Engineer: The target is the protein component of ribonuclease P from Bacillota: MRKSYRVKKETEFQQVFETRNSYANRQFVIYVLEKPGQPHFRVGISVGKKIGNAVARNWVKRRIRQSITELKPQLKQDADFLVIARPTVAGKSQAETKAYLSHALKLAHLLDND

The starting design is a 74-residue minibinder: QELAELMAELREAAEEIGPPFQRLFDRKQRRIEARPEKLRLVREGRADDPDPDAAFFSALLRLARARARGLPLQ

Folding the sequences together gives this model.
Amino acid sequence: MRKSYRVKKETEFQQVFETRNSYANRQFVIYVLEKPGQPHFRVGISVGKKIGNAVARNWVKRRIRQSITELKPQLKQDADFLVIARPTVAGKSQAETKAYLSHALKLAHLLDND
Amino acid sequence: QELAELMAELREAAEEIGPPFQRLFDRKQRRIEARPEKLRLVREGRADDPDPDAAFFSALLRLARARARGLPLQ
């Protein structure tokens, strides 16, 4: 995933978090900031220490990033969003992570339901 | 005392969420502790404060309590 698609600055993270526009399932909390006119989405990923050690957290981040890359053409483009991993996602496969994340993104109106 | 317990709860939440929030927490903590009336409003759930530090702590508190119970924030 290209760096231009990432929310990395702390002030930008804070802006999305402070919207309080949040959606959750058992594995993820999603915060959304709509950005009309933005050409493509940006995503911030946060994985805390209840997930596990640094290796475990980096694996969760990697699986989330791969899932977002695979979903990229389907995602709402004029938004910044945060993906906050909940402890239940630790140790899940790539396919499971993508499925749980897709469900959370649909709840957040970043992917179309059907 | 009650405010100290609130700040401990919020610090734990910031650590659980991850390093970007932990760094923001550390920077904002000094400023909000110097204004205990605003911190009490955060505790009471009066979240429409335009103060950006109070807004940060209000949002963090909601997330912390929802995550502790396993409930969505909405």

How does it sit on the target?

Analyst: All the structures and binding effects here come from computation, not measurement. The binder's F21, F56, A59, L60 and L63 gather around the target's F17, while its P20 and F21 cover the target's F13. In binder helix 1, I17 lies against the target's I84 and makes backbone hydrogen bonds to its S46 and G48. Salt bridges join binder E16 to target K50, and binder R23 and R27 to target E10.

Engineer: In helix 1, E15 only grazes the target's G48 and K49. What does E15L do?

Analyst: Predicted affinity decreases, so the start remains the parent, the design that further substitutions build on. The pose is too uncertain to read, but losing a negative charge near the target's K49 may be the cost.

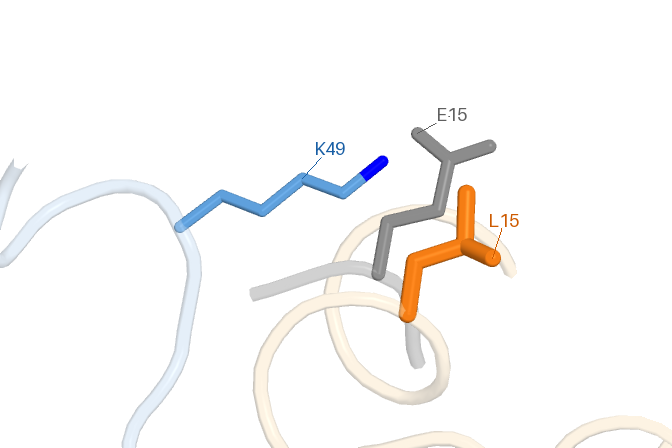
E15L beside the target's K49, with the old side chain gray, the new one orange and the target residue blue. Dashes in these pictures mark polar contacts in a single prediction; the text follows the consensus of the predictions, so the two can differ.

Engineer: What about S58D in helix 4, where the serine brushes the target's R20?

Analyst: Computed binding is about unchanged, and the parent stays. The aspartate forms a salt bridge with R20, but binder R67 also comes near the target's like-charged R86, so the effects may cancel.

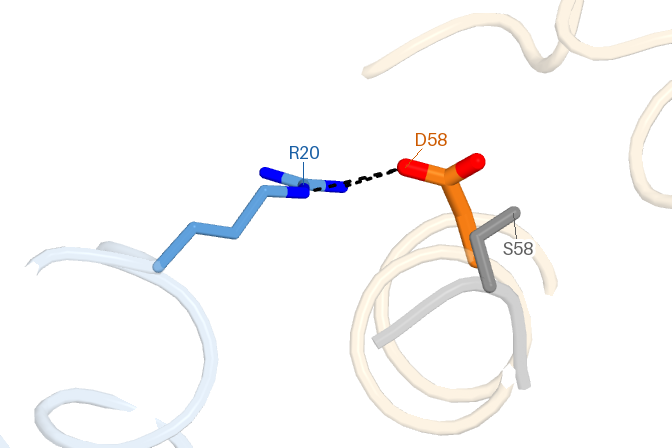
S58D with the target's R20.

Engineer: The next design combines E15D, F21R and A66M. F21 rests on the target's F13 and F17, while E15 skims its G48 and K49, and A66 its R86.

Analyst: It scores below the parent and is dropped. No reliable pose emerges. Putting a charged arginine into an aromatic cluster is a plausible cause, though F21R is never tested alone.

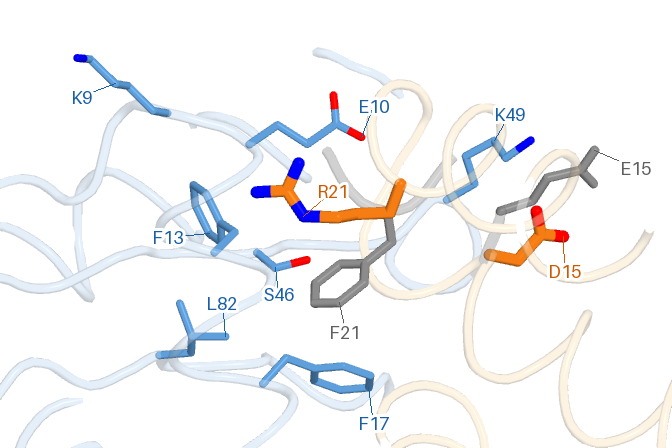
F21R and E15D, with target residues including F13, F17 and K49.

Engineer: L60 in helix 4 also leans on the target's F17. How does L60F fare?

Analyst: This design is expected to be a weaker binder, so leucine stays. Its placement is uncertain, but a larger, rigid ring may fit poorly among the side chains already surrounding F17.

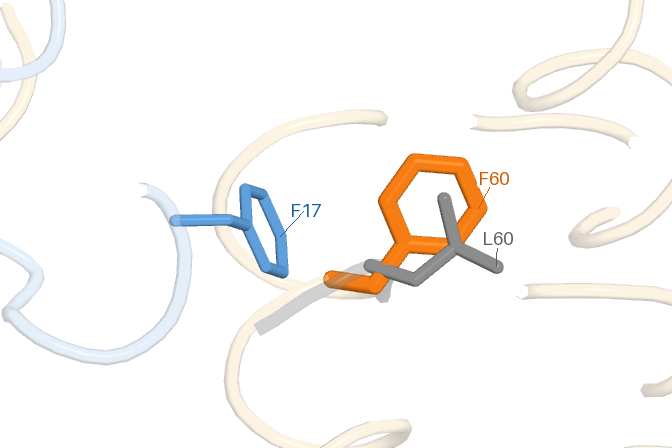
L60F next to the target's F17.

Engineer: And F56D, A59S and L73Q together? F56 and A59 contact the target's F17, and the loop residue L73 lightly touches its S22 and Y31.

Analyst: Computed binding goes down, and none is kept. Without a dependable pose, I can only infer that polar side chains make a poorer cover for F17. Any of the three could contribute.

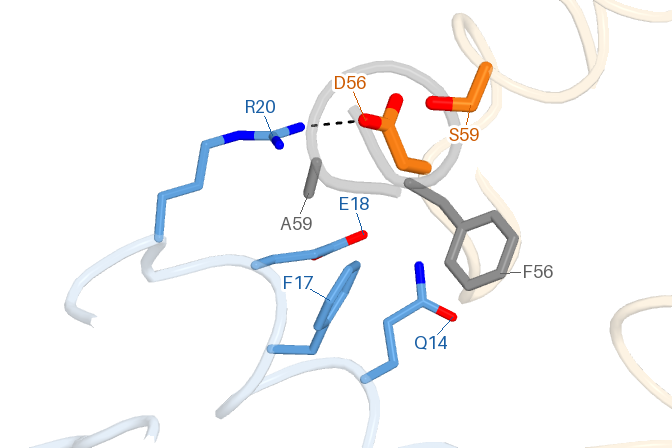
F56D and A59S with the target's Q14, F17, E18 and R20.

Engineer: Now take E15D, R23K and G70A. R23 forms a salt bridge with the target's E10. E15 has its faint contact with the target's G48 and K49, and G70, in a loop, just reaches its R86.

Analyst: The design scores about level with the parent, which stays. The new contacts are uncertain, but both charged positions keep their charge, which may be why the changes are tolerated.

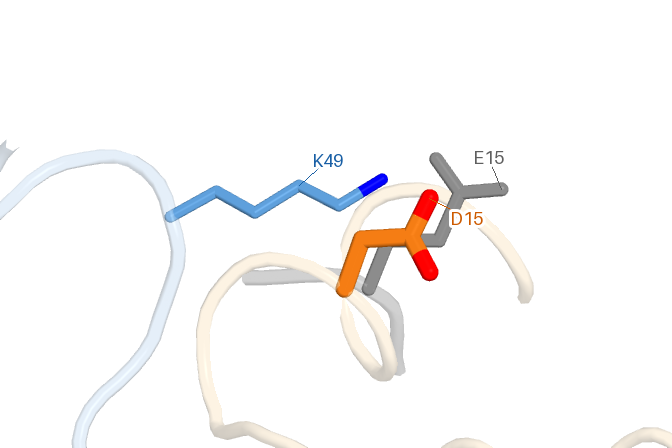
E15D near the target's K49.

Engineer: What happens with A59E? That alanine in helix 4 sits against the target's F17.

Analyst: Predicted affinity increases greatly, and this design becomes the parent. The glutamate still touches F17 and extends to the target's R20 and Y31, making a salt bridge with the first and a hydrogen bond with the second. Binder R62 gains a hydrogen bond to target S22, and binder F21 meets target S46. Glutamate probably suits this spot because its methylene groups can lie against a ring while its carboxylate reaches polar partners.

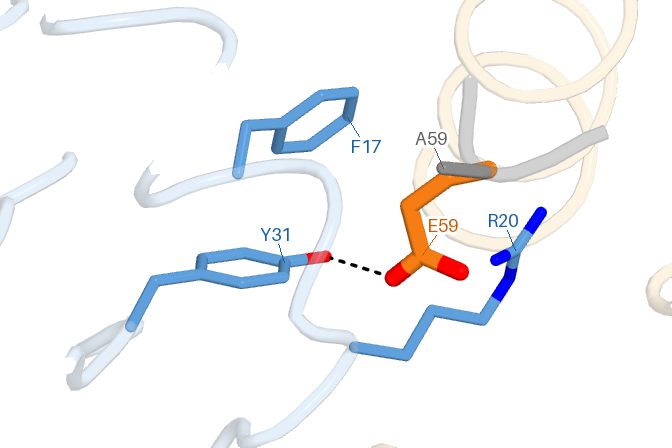
A59E among the target's F17, R20 and Y31.

Engineer: Suppose E59Y follows, replacing the glutamate that engages those three target residues.

Analyst: That scores far below the parent, so E59 stays. Tyrosine touches the same three and still hydrogen-bonds to Y31, but has no salt bridge with R20. Binder L60, R62 and L63 also lose their contacts with the target's F17, S22 and V29, respectively. The charge seems to matter, and the bulky ring may displace its neighbours.

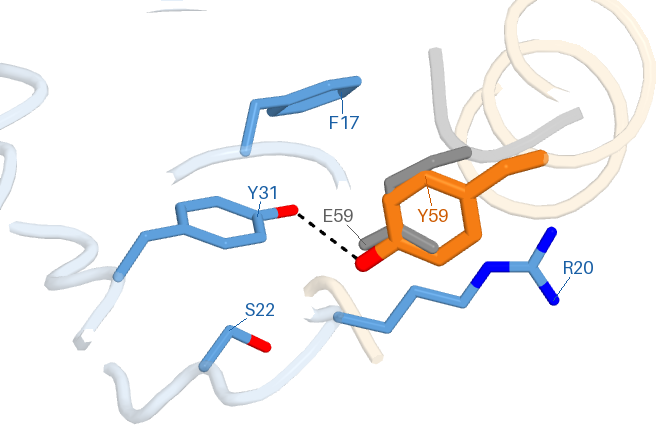
E59Y with the target's F17, R20, S22 and Y31.

Engineer: In helix 2, R23 lies against the target's E10 and pairs with its charge. What does R23Q give?

Analyst: Computed binding goes down, and arginine is retained. Glutamine hardly reaches E10, and the salt bridge is gone. Since the earlier design carrying lysine held level, positive charge is probably what counts here.

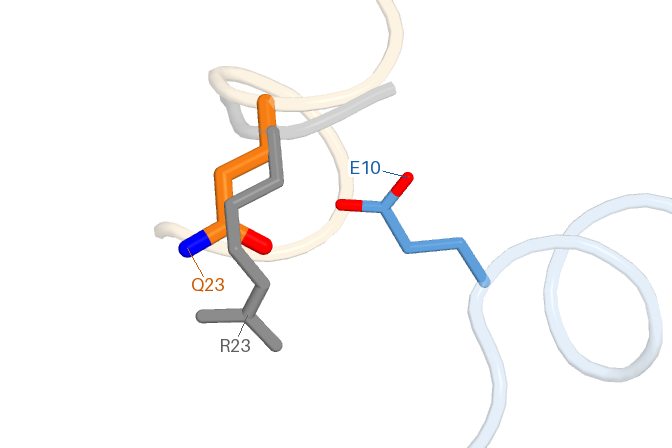
R23Q beside the target's E10.

Engineer: Next come E16D, P50N and L63Y together. E16 pairs with the target's K50, the binder's loop residue P50 has no lasting contact, and L63 touches the target's F17 and V29.

Analyst: This design is expected to be a stronger binder, and all three carry forward. D16 keeps the salt bridge, and N50 stays clear of the target. Y63 leaves F17 and spreads over the target's strand residues V29, Y31 and I84. Binder I17 picks up target F17 and binder F56 picks up target Q14, while binder F21 loses target S46. Broader coverage of the strands by the tyrosine is a reasonable explanation, but its share cannot be separated.

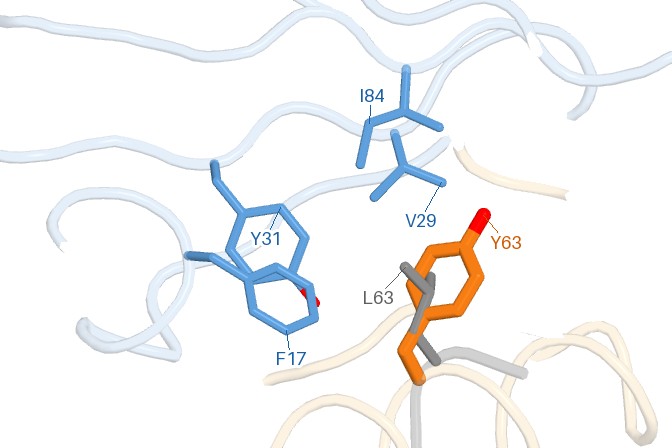
L63Y with the target's F17, V29, Y31 and I84.

Engineer: How about D16E, L60V and Q74Y? D16 pairs with the target's K50, L60 rests on its F17, and the terminal Q74 now only grazes its R20 and S22.

Analyst: Predicted affinity decreases sharply, so the parent stands. E16 touches K50 without the salt bridge, V60 still meets F17, and Y74 just brushes the target's A24 and N25. Backbone hydrogen bonds appear from binder P19 and F56 to the target's S46 and E18. However, binder E15 loses the salt bridge it makes with target K49 in the parent, and binder F21 comes off target F13. The interface seems to shift, and no single substitution can be blamed.

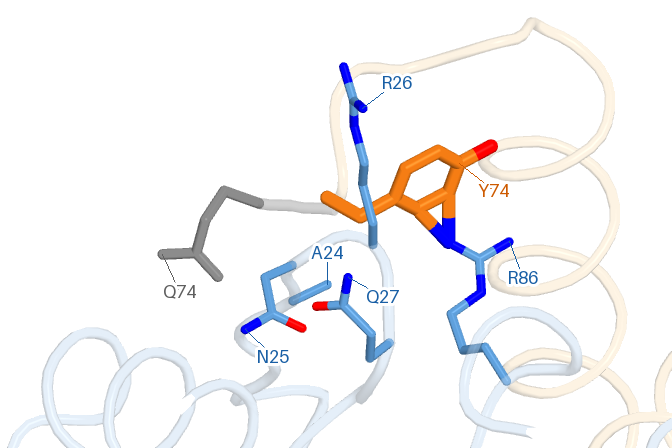
Q74Y near the target's A24, N25, R26, Q27 and R86, with the old binder laid onto the new pose.

Engineer: The binder's D49 sits in a loop, in marginal contact with the target's R20. What does D49E do?

Analyst: Computed binding stays about the same, and the parent is kept. The glutamate makes no lasting target contact, so there is probably little at stake in this swap.

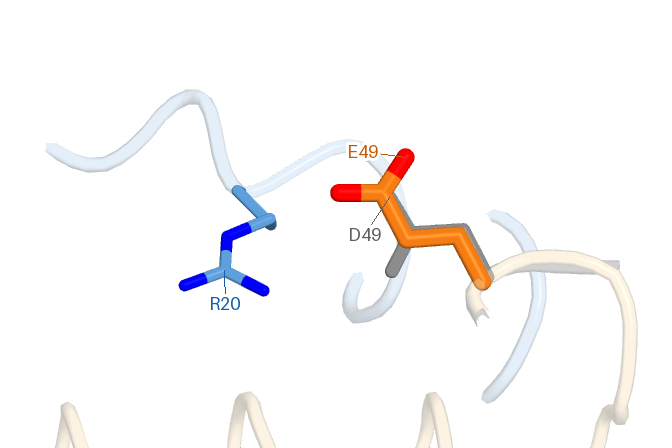
D49E and the target's R20.

Engineer: And E2D, near the binder's N terminus, where the glutamate has no steady contact with the target?

Analyst: It scores above the parent and takes its place. The aspartate has no steady contact either, so the contacts do not explain the gain.

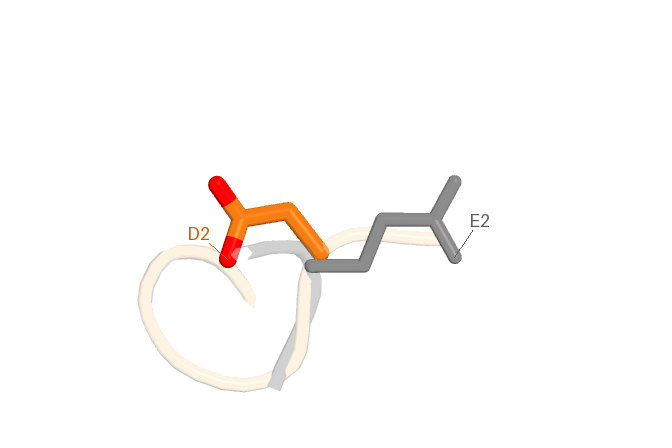
E2D, with no target residue close enough to draw.

Engineer: Consider D16E, E59L and Y63L. D16 pairs with the target's K50, E59 engages its F17, R20 and Y31, and Y63 covers its V29 and I84.

Analyst: This is expected to be a much weaker binder and is set aside. E16 keeps the salt bridge this time. L59 touches the target's F17, E18 and R20 without glutamate's polar bonds, and L63 returns to F17. Binder I17 and L60 both lose F17, and binder F21 trades the target's F13 for its S46 and I84. The lost bonds at position 59 are a likely cause, though this design alone cannot show that.

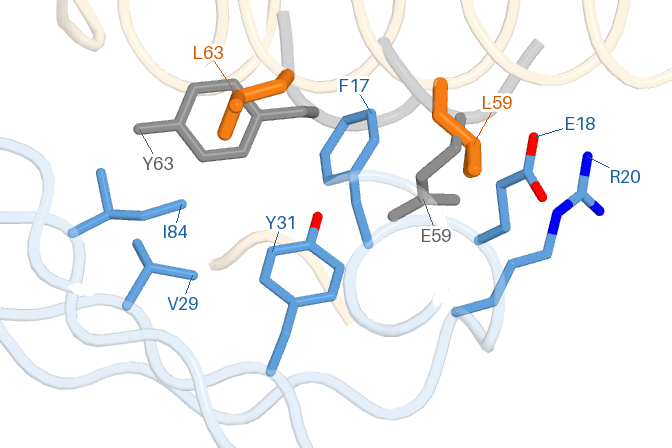
E59L and Y63L with the target's F17, E18, R20, V29, Y31 and I84.

Engineer: Then what about E59L by itself, replacing that same partner of the target's F17, R20 and Y31?

Analyst: Computed binding goes down steeply, so this substitution is enough for a large loss, and E59 remains. Leucine again touches the target's F17, E18 and R20, with neither the salt bridge nor the bond to Y31. Binder R62 loses its hydrogen bonds to the target's S22 and R20 backbone, and binder I17 leaves F17. With alanine, tyrosine and leucine all scoring far below glutamate, the carboxylate appears to supply what packing cannot.

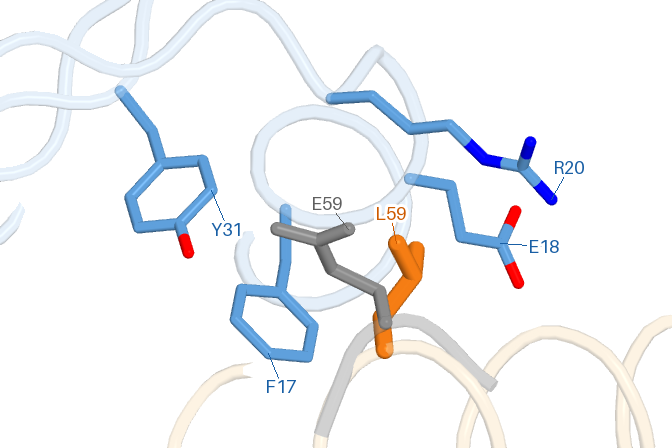
E59L among the target's F17, E18, R20 and Y31.

Engineer: The binder's I17 lies against the target's F17 and I84, with a backbone hydrogen bond to its S46. How does I17N do?

Analyst: It scores far below the parent, and isoleucine stays. Asparagine keeps the backbone bond but loses both hydrophobic contacts. Nearby, binder P20 and F21 settle on the target's S46, and F21 exchanges the target's L82 for I84. Binder R62 also loses its bond to the target's R20 backbone. A polar amide is probably a poor match for this nonpolar patch.

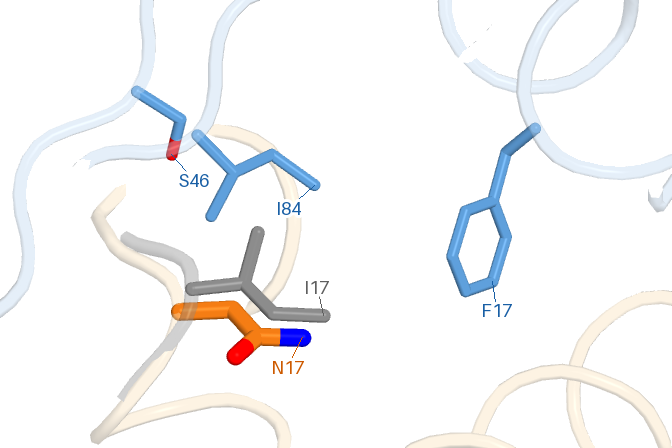
I17N with the target's F17, S46 and I84.

Engineer: Which design comes out best overall?

Analyst: The one carrying E2D, E16D, P50N, A59E and L63Y. Its modelled interface is confident, and its predicted affinity is far above that of the start. Its sequence is: QDLAELMAELREAAEDIGPPFQRLFDRKQRRIEARPEKLRLVREGRADDNDPDAAFFSELLRYARARARGLPLQ

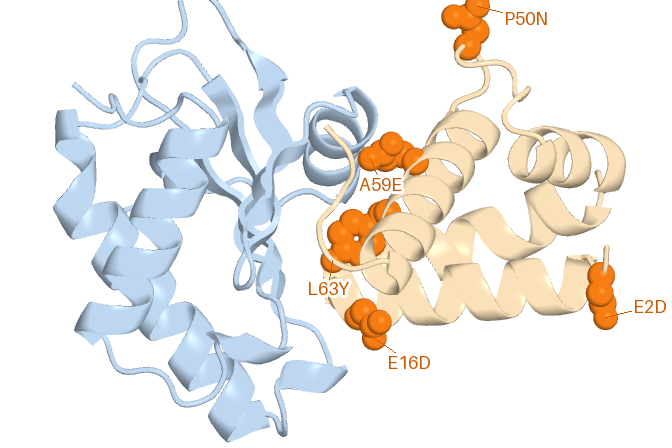
The final complex, with the target pale blue, the binder pale orange and the side chains that differ from the start as orange spheres.

Engineer: So what does this target want from a binder?

Analyst: The predictions favor a hydrophobic cover over the target's F13, F17 and I84, edged with complementary charges. The clearest preferences are glutamate at binder position 59, reaching the target's R20 and Y31, and a nonpolar side chain such as isoleucine at 17. Leucine is favored over phenylalanine at 60, and a positive charge at 23, facing the target's E10. An acidic residue at 15 appears to suit the target's K49, and either acid at 16 can pair with its K50. The binder's aromatic F21, F56 and Y63 complete the cover, though their support comes only from combined substitutions. The predictions argue against putting polar or charged groups into the hydrophobic cluster, enlarging position 60, or removing the charge at 15, 23 or, above all, 59.